Designing a minibinder for a Fic family protein

Our target is a Fic family protein from Pseudomonadota, or possibly one domain of it. The site is a mostly helical surface with an adjoining loop, mixing hydrophobic and charged side chains.

Target sequence: MHFEAPPSERLAVEMSRLLEWLEHTSPEGAHPLAAVTRAGIAHLWFESIHPFEDGNGRIGRAIAESALARAISTPTFSALSKSLLKHRRDYYAMLEAASSTLVIDDWLSWFADRALEAQYSADELVRFLIEKTRLMD

We start from this 71-residue minibinder: MKTVTVKFGDKEYKLTLKKVAKLISFKLGIDVENQFDESDLNDIGFFAQVVLDNIKPEKRDEAIKILEEDD

A model of the two together, with the target as the first chain:
Amino acid sequence: MHFEAPPSERLAVEMSRLLEWLEHTSPEGAHPLAAVTRAGIAHLWFESIHPFEDGNGRIGRAIAESALARAISTPTFSALSKSLLKHRRDYYAMLEAASSTLVIDDWLSWFADRALEAQYSADELVRFLIEKTRLMD
Amino acid sequence: MKTVTVKFGDKEYKLTLKKVAKLISFKLGIDVENQFDESDLNDIGFFAQVVLDNIKPEKRDEAIKILEEDD
């Protein structure tokens, strides 16, 4: 254990690797990935690093939303967090399974379904906000 | 007002919660400035330092602009 880096240094290295991977896999990067795949891997990876005492869910979901937003050409209100938390128990179970088995295909398939659900929810929210604005006039 | 210290180049900067969150938002390309409160400051200050350590050369001027704003 004397040669193991302190936890804060290890976390910094892990986070740097994630940020580099995000740049390499972006649409402008050397190895672009499909948006949903990129977002799902980035989210799983951040949650596996688990760098904070609190707020890991918030930042991990923001990273996934960032990855989806960069690939989607149309403006959207992201509802990814709502979609994931609507399925809270499956969400935590899928993350745990992916982390413990290191087989991520089921996670990515499940995550893709949540991203699709979020797209539909975002469309409904936009319609609701437009109707609310009109009623307040 | 609580701050965290980050290093960029040969300088140190004392950042408020607002500025830490703005720097992270810059890196992610989405606005996360309302996701945190003062109890998160040390954790997201750590993340902000990682962000600064990974800034590409062509984006250094923008990062310095954020670090040096009046906020």

All structures and verdicts on binding here are computed, and none has been checked by experiment. Each trial edits the best binder so far, which we call the template, and is compared with it.

1. We begin with L28K+N54A. The binder's Leu28, in its first helix, rests against target Ile63 and makes a backbone hydrogen bond to Ser66. Its Asn54, in the second helix, hydrogen-bonds to target Ser16 and touches Leu19. The variant is predicted to bind far worse, with no reliable pose. A charge beside Ile63 or the missing hydrogen bond could be responsible.

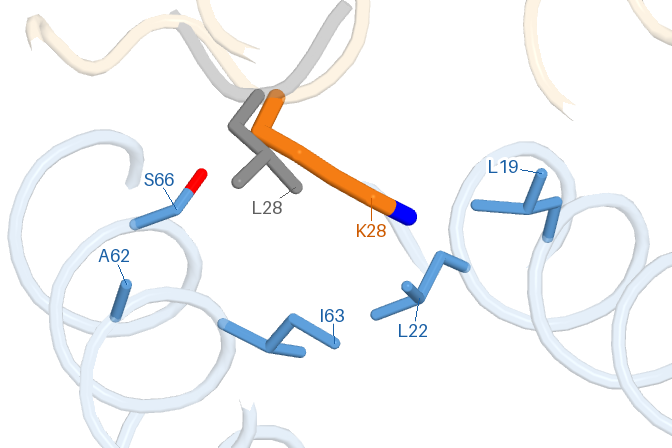
L28K near target Leu19, Ile63 and Ser66, with the old side chain gray, the new one orange and target residues blue. These views use one predicted model apiece and draw its polar contacts as dashes; the discussion ignores those that don't recur across predictions.

2. L28Y+N54V changes the same binder residues, which face target Ile63 and Ser16. The modelled interface deteriorates sharply, and the binder's placement becomes uncertain. Tyrosine may be too bulky, and valine has no side-chain hydrogen bond to offer, but we cannot separate the two.

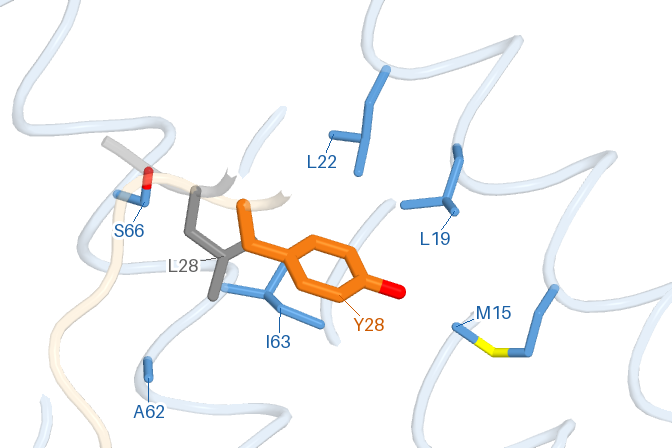
L28Y with target Leu19, Leu22, Ile63 and Ser66.

3. D43Q lengthens a second-helix residue that lies against target Phe52 and hydrogen-bonds to the backbone of Glu53. We expect a much weaker binder. No dependable pose emerges, perhaps because that loop suits a short, charged hydrogen-bond acceptor.

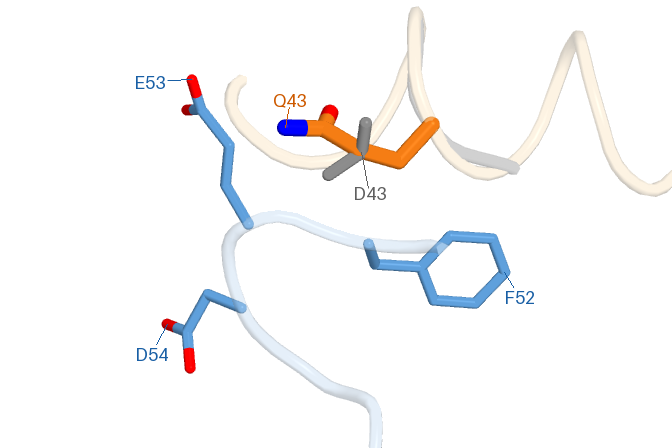
D43Q beside target Phe52, Glu53 and Asp54.

4. F36H+D43S replaces the binder's loop residue Phe36, which contacts target Ile59, along with Asp43 at the Phe52 loop. Predicted binding is far worse, without a settled pose. Histidine is more polar than phenylalanine and serine lacks the carboxylate, so either could hurt.

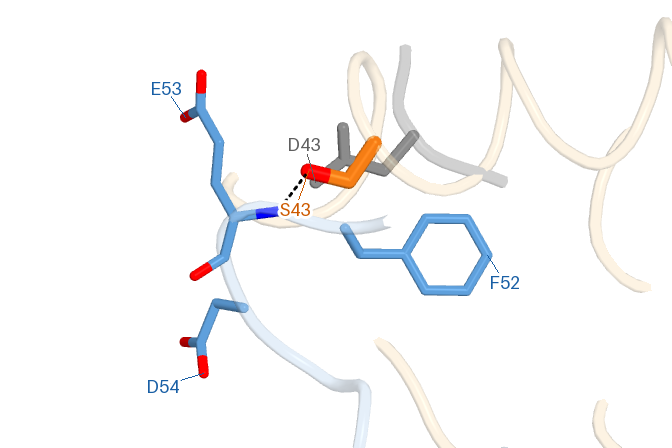
D43S beside target Phe52, Glu53 and Asp54.

5. Now take F46I, in the second helix, where the binder's ring covers target Leu11 and Ala12. The modelled interface deteriorates badly and cannot be placed with confidence. Isoleucine is still hydrophobic, so shape is the likelier problem: it branches right next to the backbone.

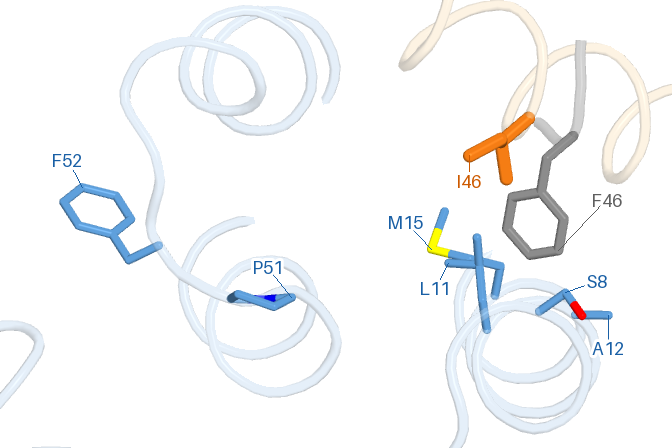
F46I among target Leu11, Ala12, Met15 and Phe52.

6. L28V+F47Y shortens the binder's contact with target Ile63 and adds a hydroxyl to its Phe47, a second-helix residue nestled among target Met15, Leu19, Phe52 and Ile59. This is expected to be a far weaker binder, and its pose is unresolved. Burying a hydroxyl could be costly, as could leaving a gap beside Ile63.

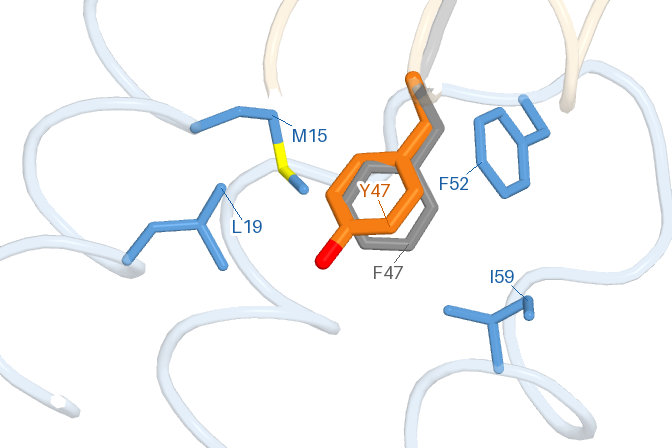
F47Y among target Met15, Leu19, Phe52 and Ile59.

7. L28R changes only the leucine that meets target Ile63 and Ser66. It is predicted to bind much worse, with no trustworthy pose. A long, charged side chain probably suits this hydrophobic contact poorly.

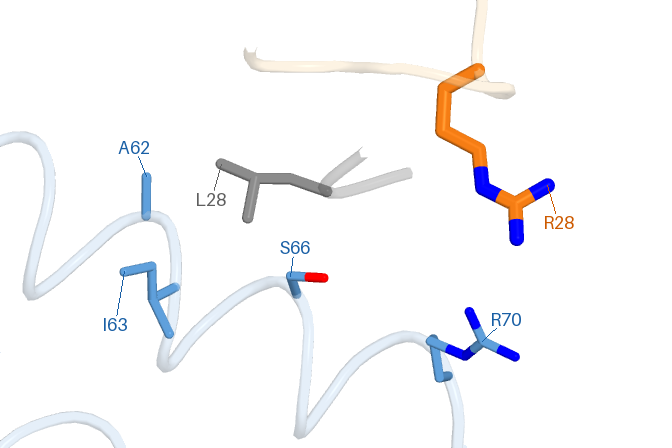
L28R near target Ala62, Ile63, Ser66 and Arg70.

8. Q35F puts a ring on the binder's loop, where Gln35 has a backbone hydrogen bond with target Arg58. The modelled interface deteriorates, leaving the pose in doubt. Backbone bonds can survive a side-chain swap, so that contact alone does not explain the result.

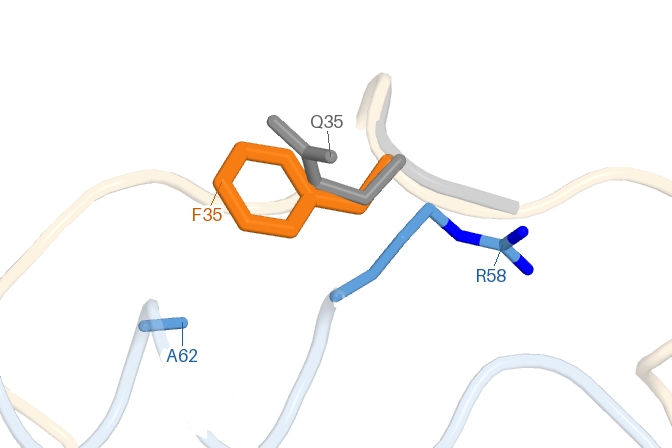
Q35F near target Arg58 and Ala62.

9. D40N removes a second-helix charge that forms a salt bridge with target Arg58 but also sits near the like-charged target Asp54. Predicted binding is about the same, and we keep the template. Asn40 only grazes those residues, while the binder's Asp37 picks up a salt bridge to Arg58, plausibly compensating.

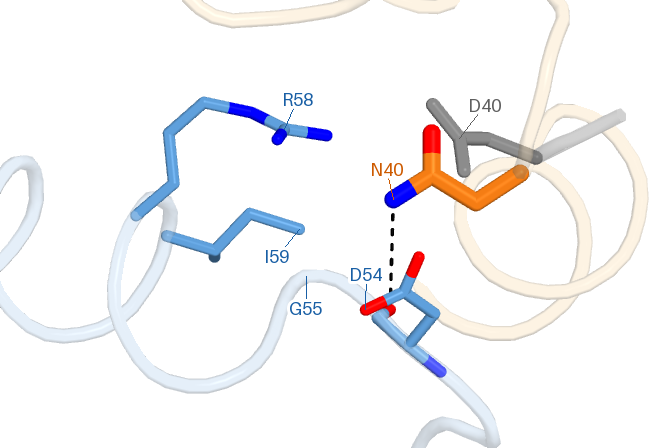
D40N with target Asp54, Gly55, Arg58 and Ile59.

10. F47R+K56P alters the binder's ring in the hydrophobic patch around target Phe52, and a loop lysine lying against target Glu23. We expect a far weaker binder, and no convincing pose appears. Arginine would bring charge into a greasy patch, while proline could distort the loop.

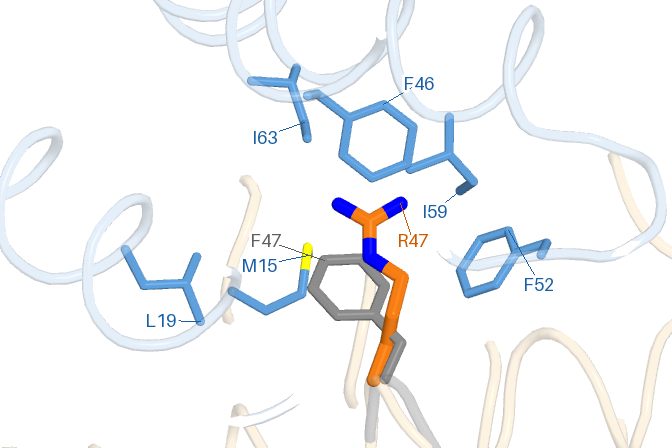
F47R among target Met15, Leu19, Phe52 and Ile59.

11. With L28F, the binder residue against target Ile63 stays hydrophobic but becomes aromatic. It is predicted to bind worse, and its position is uncertain. The loss is smaller than with arginine, suggesting that hydrophobicity helps but leucine's size and shape matter too.

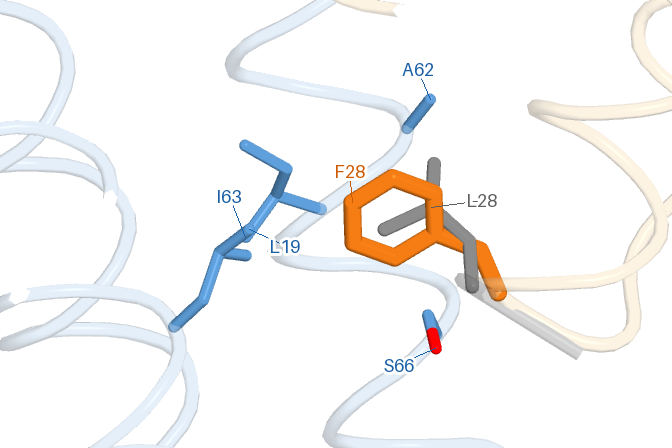
L28F with target Leu19, Ala62, Ile63 and Ser66.

12. L28I+N54Y swaps that leucine for its isomer and replaces the binder's hydrogen-bond partner for target Ser16 with a large ring. The modelled interface deteriorates severely, with no firm placement. Either the shifted branch or the added bulk might spoil the fit.

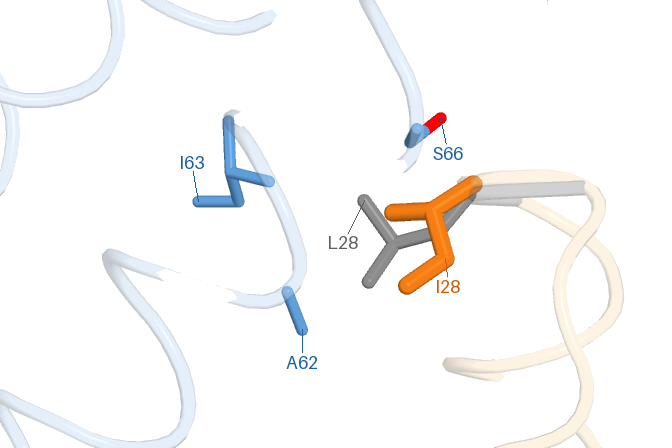
L28I near target Ala62, Ile63 and Ser66.

13. I30G+F46L trims two binder side chains: Ile30, in a loop against target Ala62 and Ser66, and Phe46, over target Leu11 and Ala12. This is expected to be a much stronger binder, and it becomes the template. The pose shifts. Leu46 now meets target Phe52, while Gly30 only brushes Ser66 and Ala69. The binder's Gly29 gains a backbone hydrogen bond to Ser66, and its Gln35 trades the bond to Arg58 for packing against Ala62 and Glu65. Binder Asp43 leaves Phe52, and Val50 leaves Ala12. Less bulk may let the binder settle more snugly, though neither edit can take the credit alone.

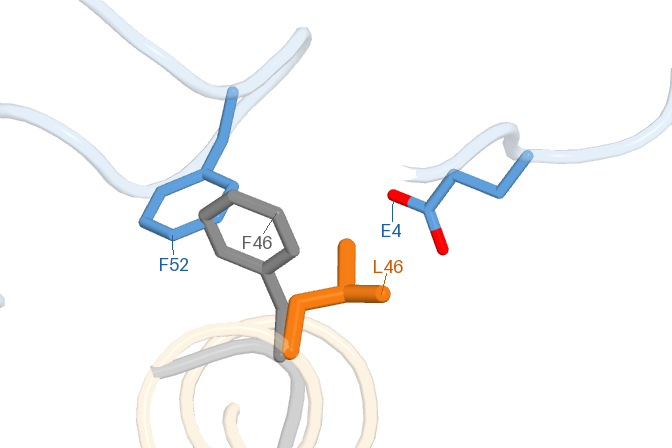
F46L with target Glu4 and Phe52.

14. G30S+Q35R edits the binder's loop, where Gly30 skims target Ser66 and Ala69, and Gln35 lies against Ala62 and Glu65. Predicted binding is far worse, and no pose is well supported. Serine may restrict a backbone that needs glycine's freedom, or arginine may crowd the contact.

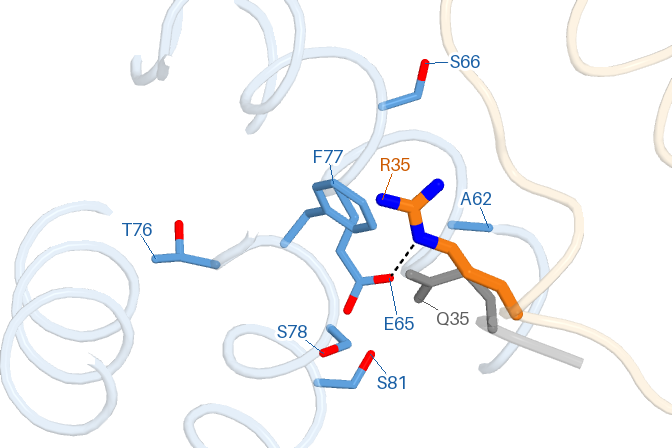
Q35R near target Ala62, Glu65, Ser66 and Phe77.

15. In F36H+D40L, the binder gives up a ring touching target Arg58, Ile59 and Ala62, and an aspartate paired with Arg58. The modelled interface deteriorates greatly. His36 contacts target Phe77 instead, and Leu40 touches Arg58 without a salt bridge. Binder Leu28 gains contacts with target Leu22 and Arg38, but both it and Gly29 lose their backbone bonds to Ser66. The loop appears to have slipped from its seat, through either edit or both.

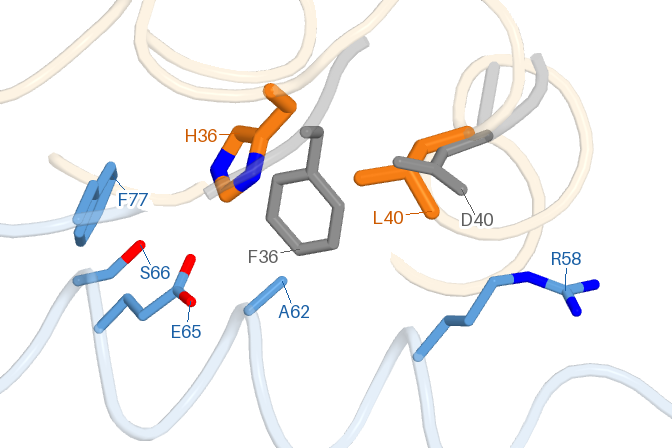
F36H+D40L with target Arg58, Ala62, Ser66 and Phe77.

16. K56R changes the binder's loop lysine, which by now both packs against target Glu23 and forms a salt bridge with it. The variant is predicted to bind better and becomes the template. Arg56 keeps both interactions, while binder Phe47 loses touch with target Met15. Arginine's broad guanidinium group may engage the carboxylate better, although the contacts alone do not explain the gain.

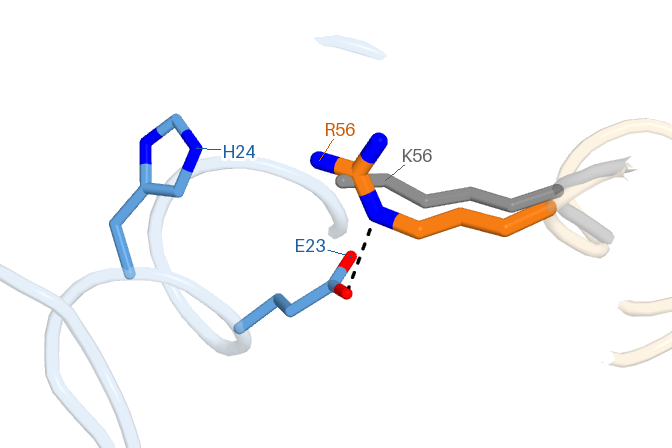
K56R beside target Glu23 and His24.

17. K14E reverses a charge on the binder's second strand, which has no steady target contact at this position. The modelled interface is essentially unchanged, so the template stays. Glu14 makes no lasting contact either, and is presumably too distant to matter.

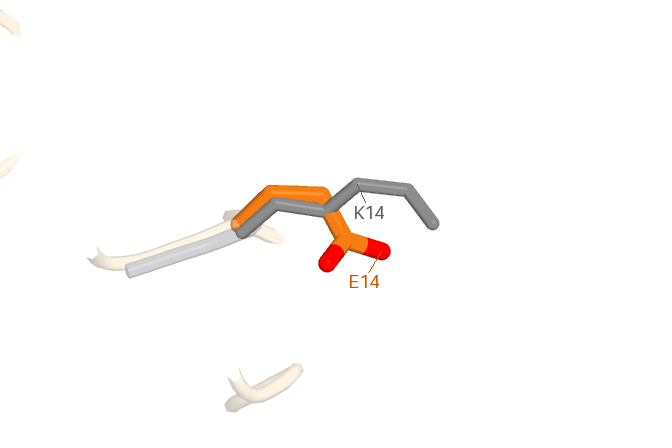
K14E, with no target residue close enough to be drawn.

18. F47V+N54S shrinks the binder's Phe47, now against target Phe52, Ile59 and Ile63, and its Asn54, still at target Ser16 and Leu19. We expect a much weaker binder, with no secure pose. Valine may leave the hydrophobic patch underfilled, and serine may fall short of Ser16.

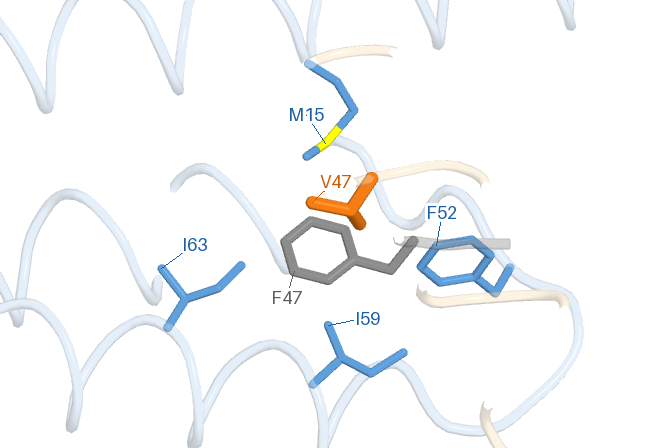
F47V among target Met15, Phe52, Ile59 and Ile63.

19. L46I moves the branch in the binder side chain resting on target Phe52. It is predicted to bind far worse, and the pose is no longer reliable. Isoleucine here has now fared badly in two templates, suggesting that branching beside the backbone suits this helical position poorly.

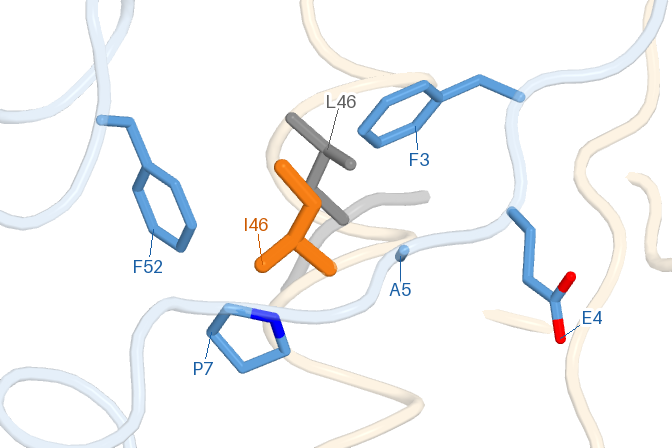
L46I near target Glu4, Pro7 and Phe52.

The best design comes from trial 16 and carries I30G+F46L+K56R. It has a confidently modelled interface and is predicted to bind far better than the starting design.

Its sequence is: MKTVTVKFGDKEYKLTLKKVAKLISFKLGGDVENQFDESDLNDIGLFAQVVLDNIRPEKRDEAIKILEEDD

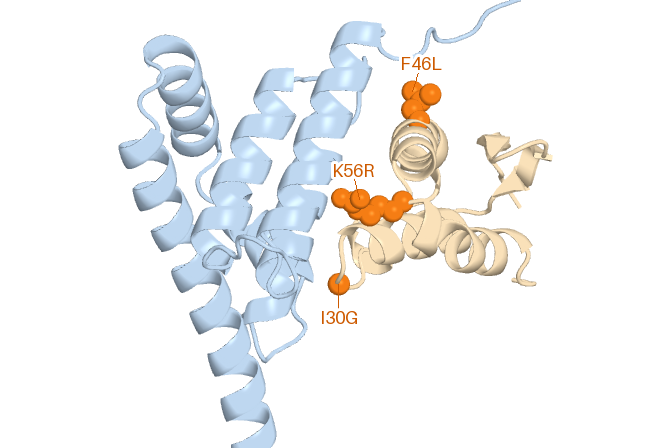
The final complex, with the target pale blue, the binder pale orange and side chains that differ from the start as orange spheres.

So what does this target want? The predictions favor a closely fitted hydrophobic core: binder Leu28 on target Ile63, Ile44 on Ile59, Leu46 on Phe52, Phe47 across all three, and Val50 on Met15 and Phe52. In the binder's loop, they favor glycine at 30, judged only together with other edits, with Gln35 and Phe36 against target Ala62 and the backbone of residues 28 and 29 bonded to target Ser66.

Around that core, they favor arginine at binder position 56 for target Glu23, Asn54 for target Ser16, and an acidic residue near target Arg58. Binder Asp43 also looks worth keeping, although it ends up near the like-charged target Asp54. The evidence for binder Phe36, Phe47 and Asn54 comes only from paired edits, and Ile44 and Val50 are untested.

The predictions argue against arginine or phenylalanine at binder position 28, phenylalanine at 35, glutamine at 43 and isoleucine at 46. Above all, they favor matching side-chain shape, since even exchanging leucine for its isomer can undo the modelled interface.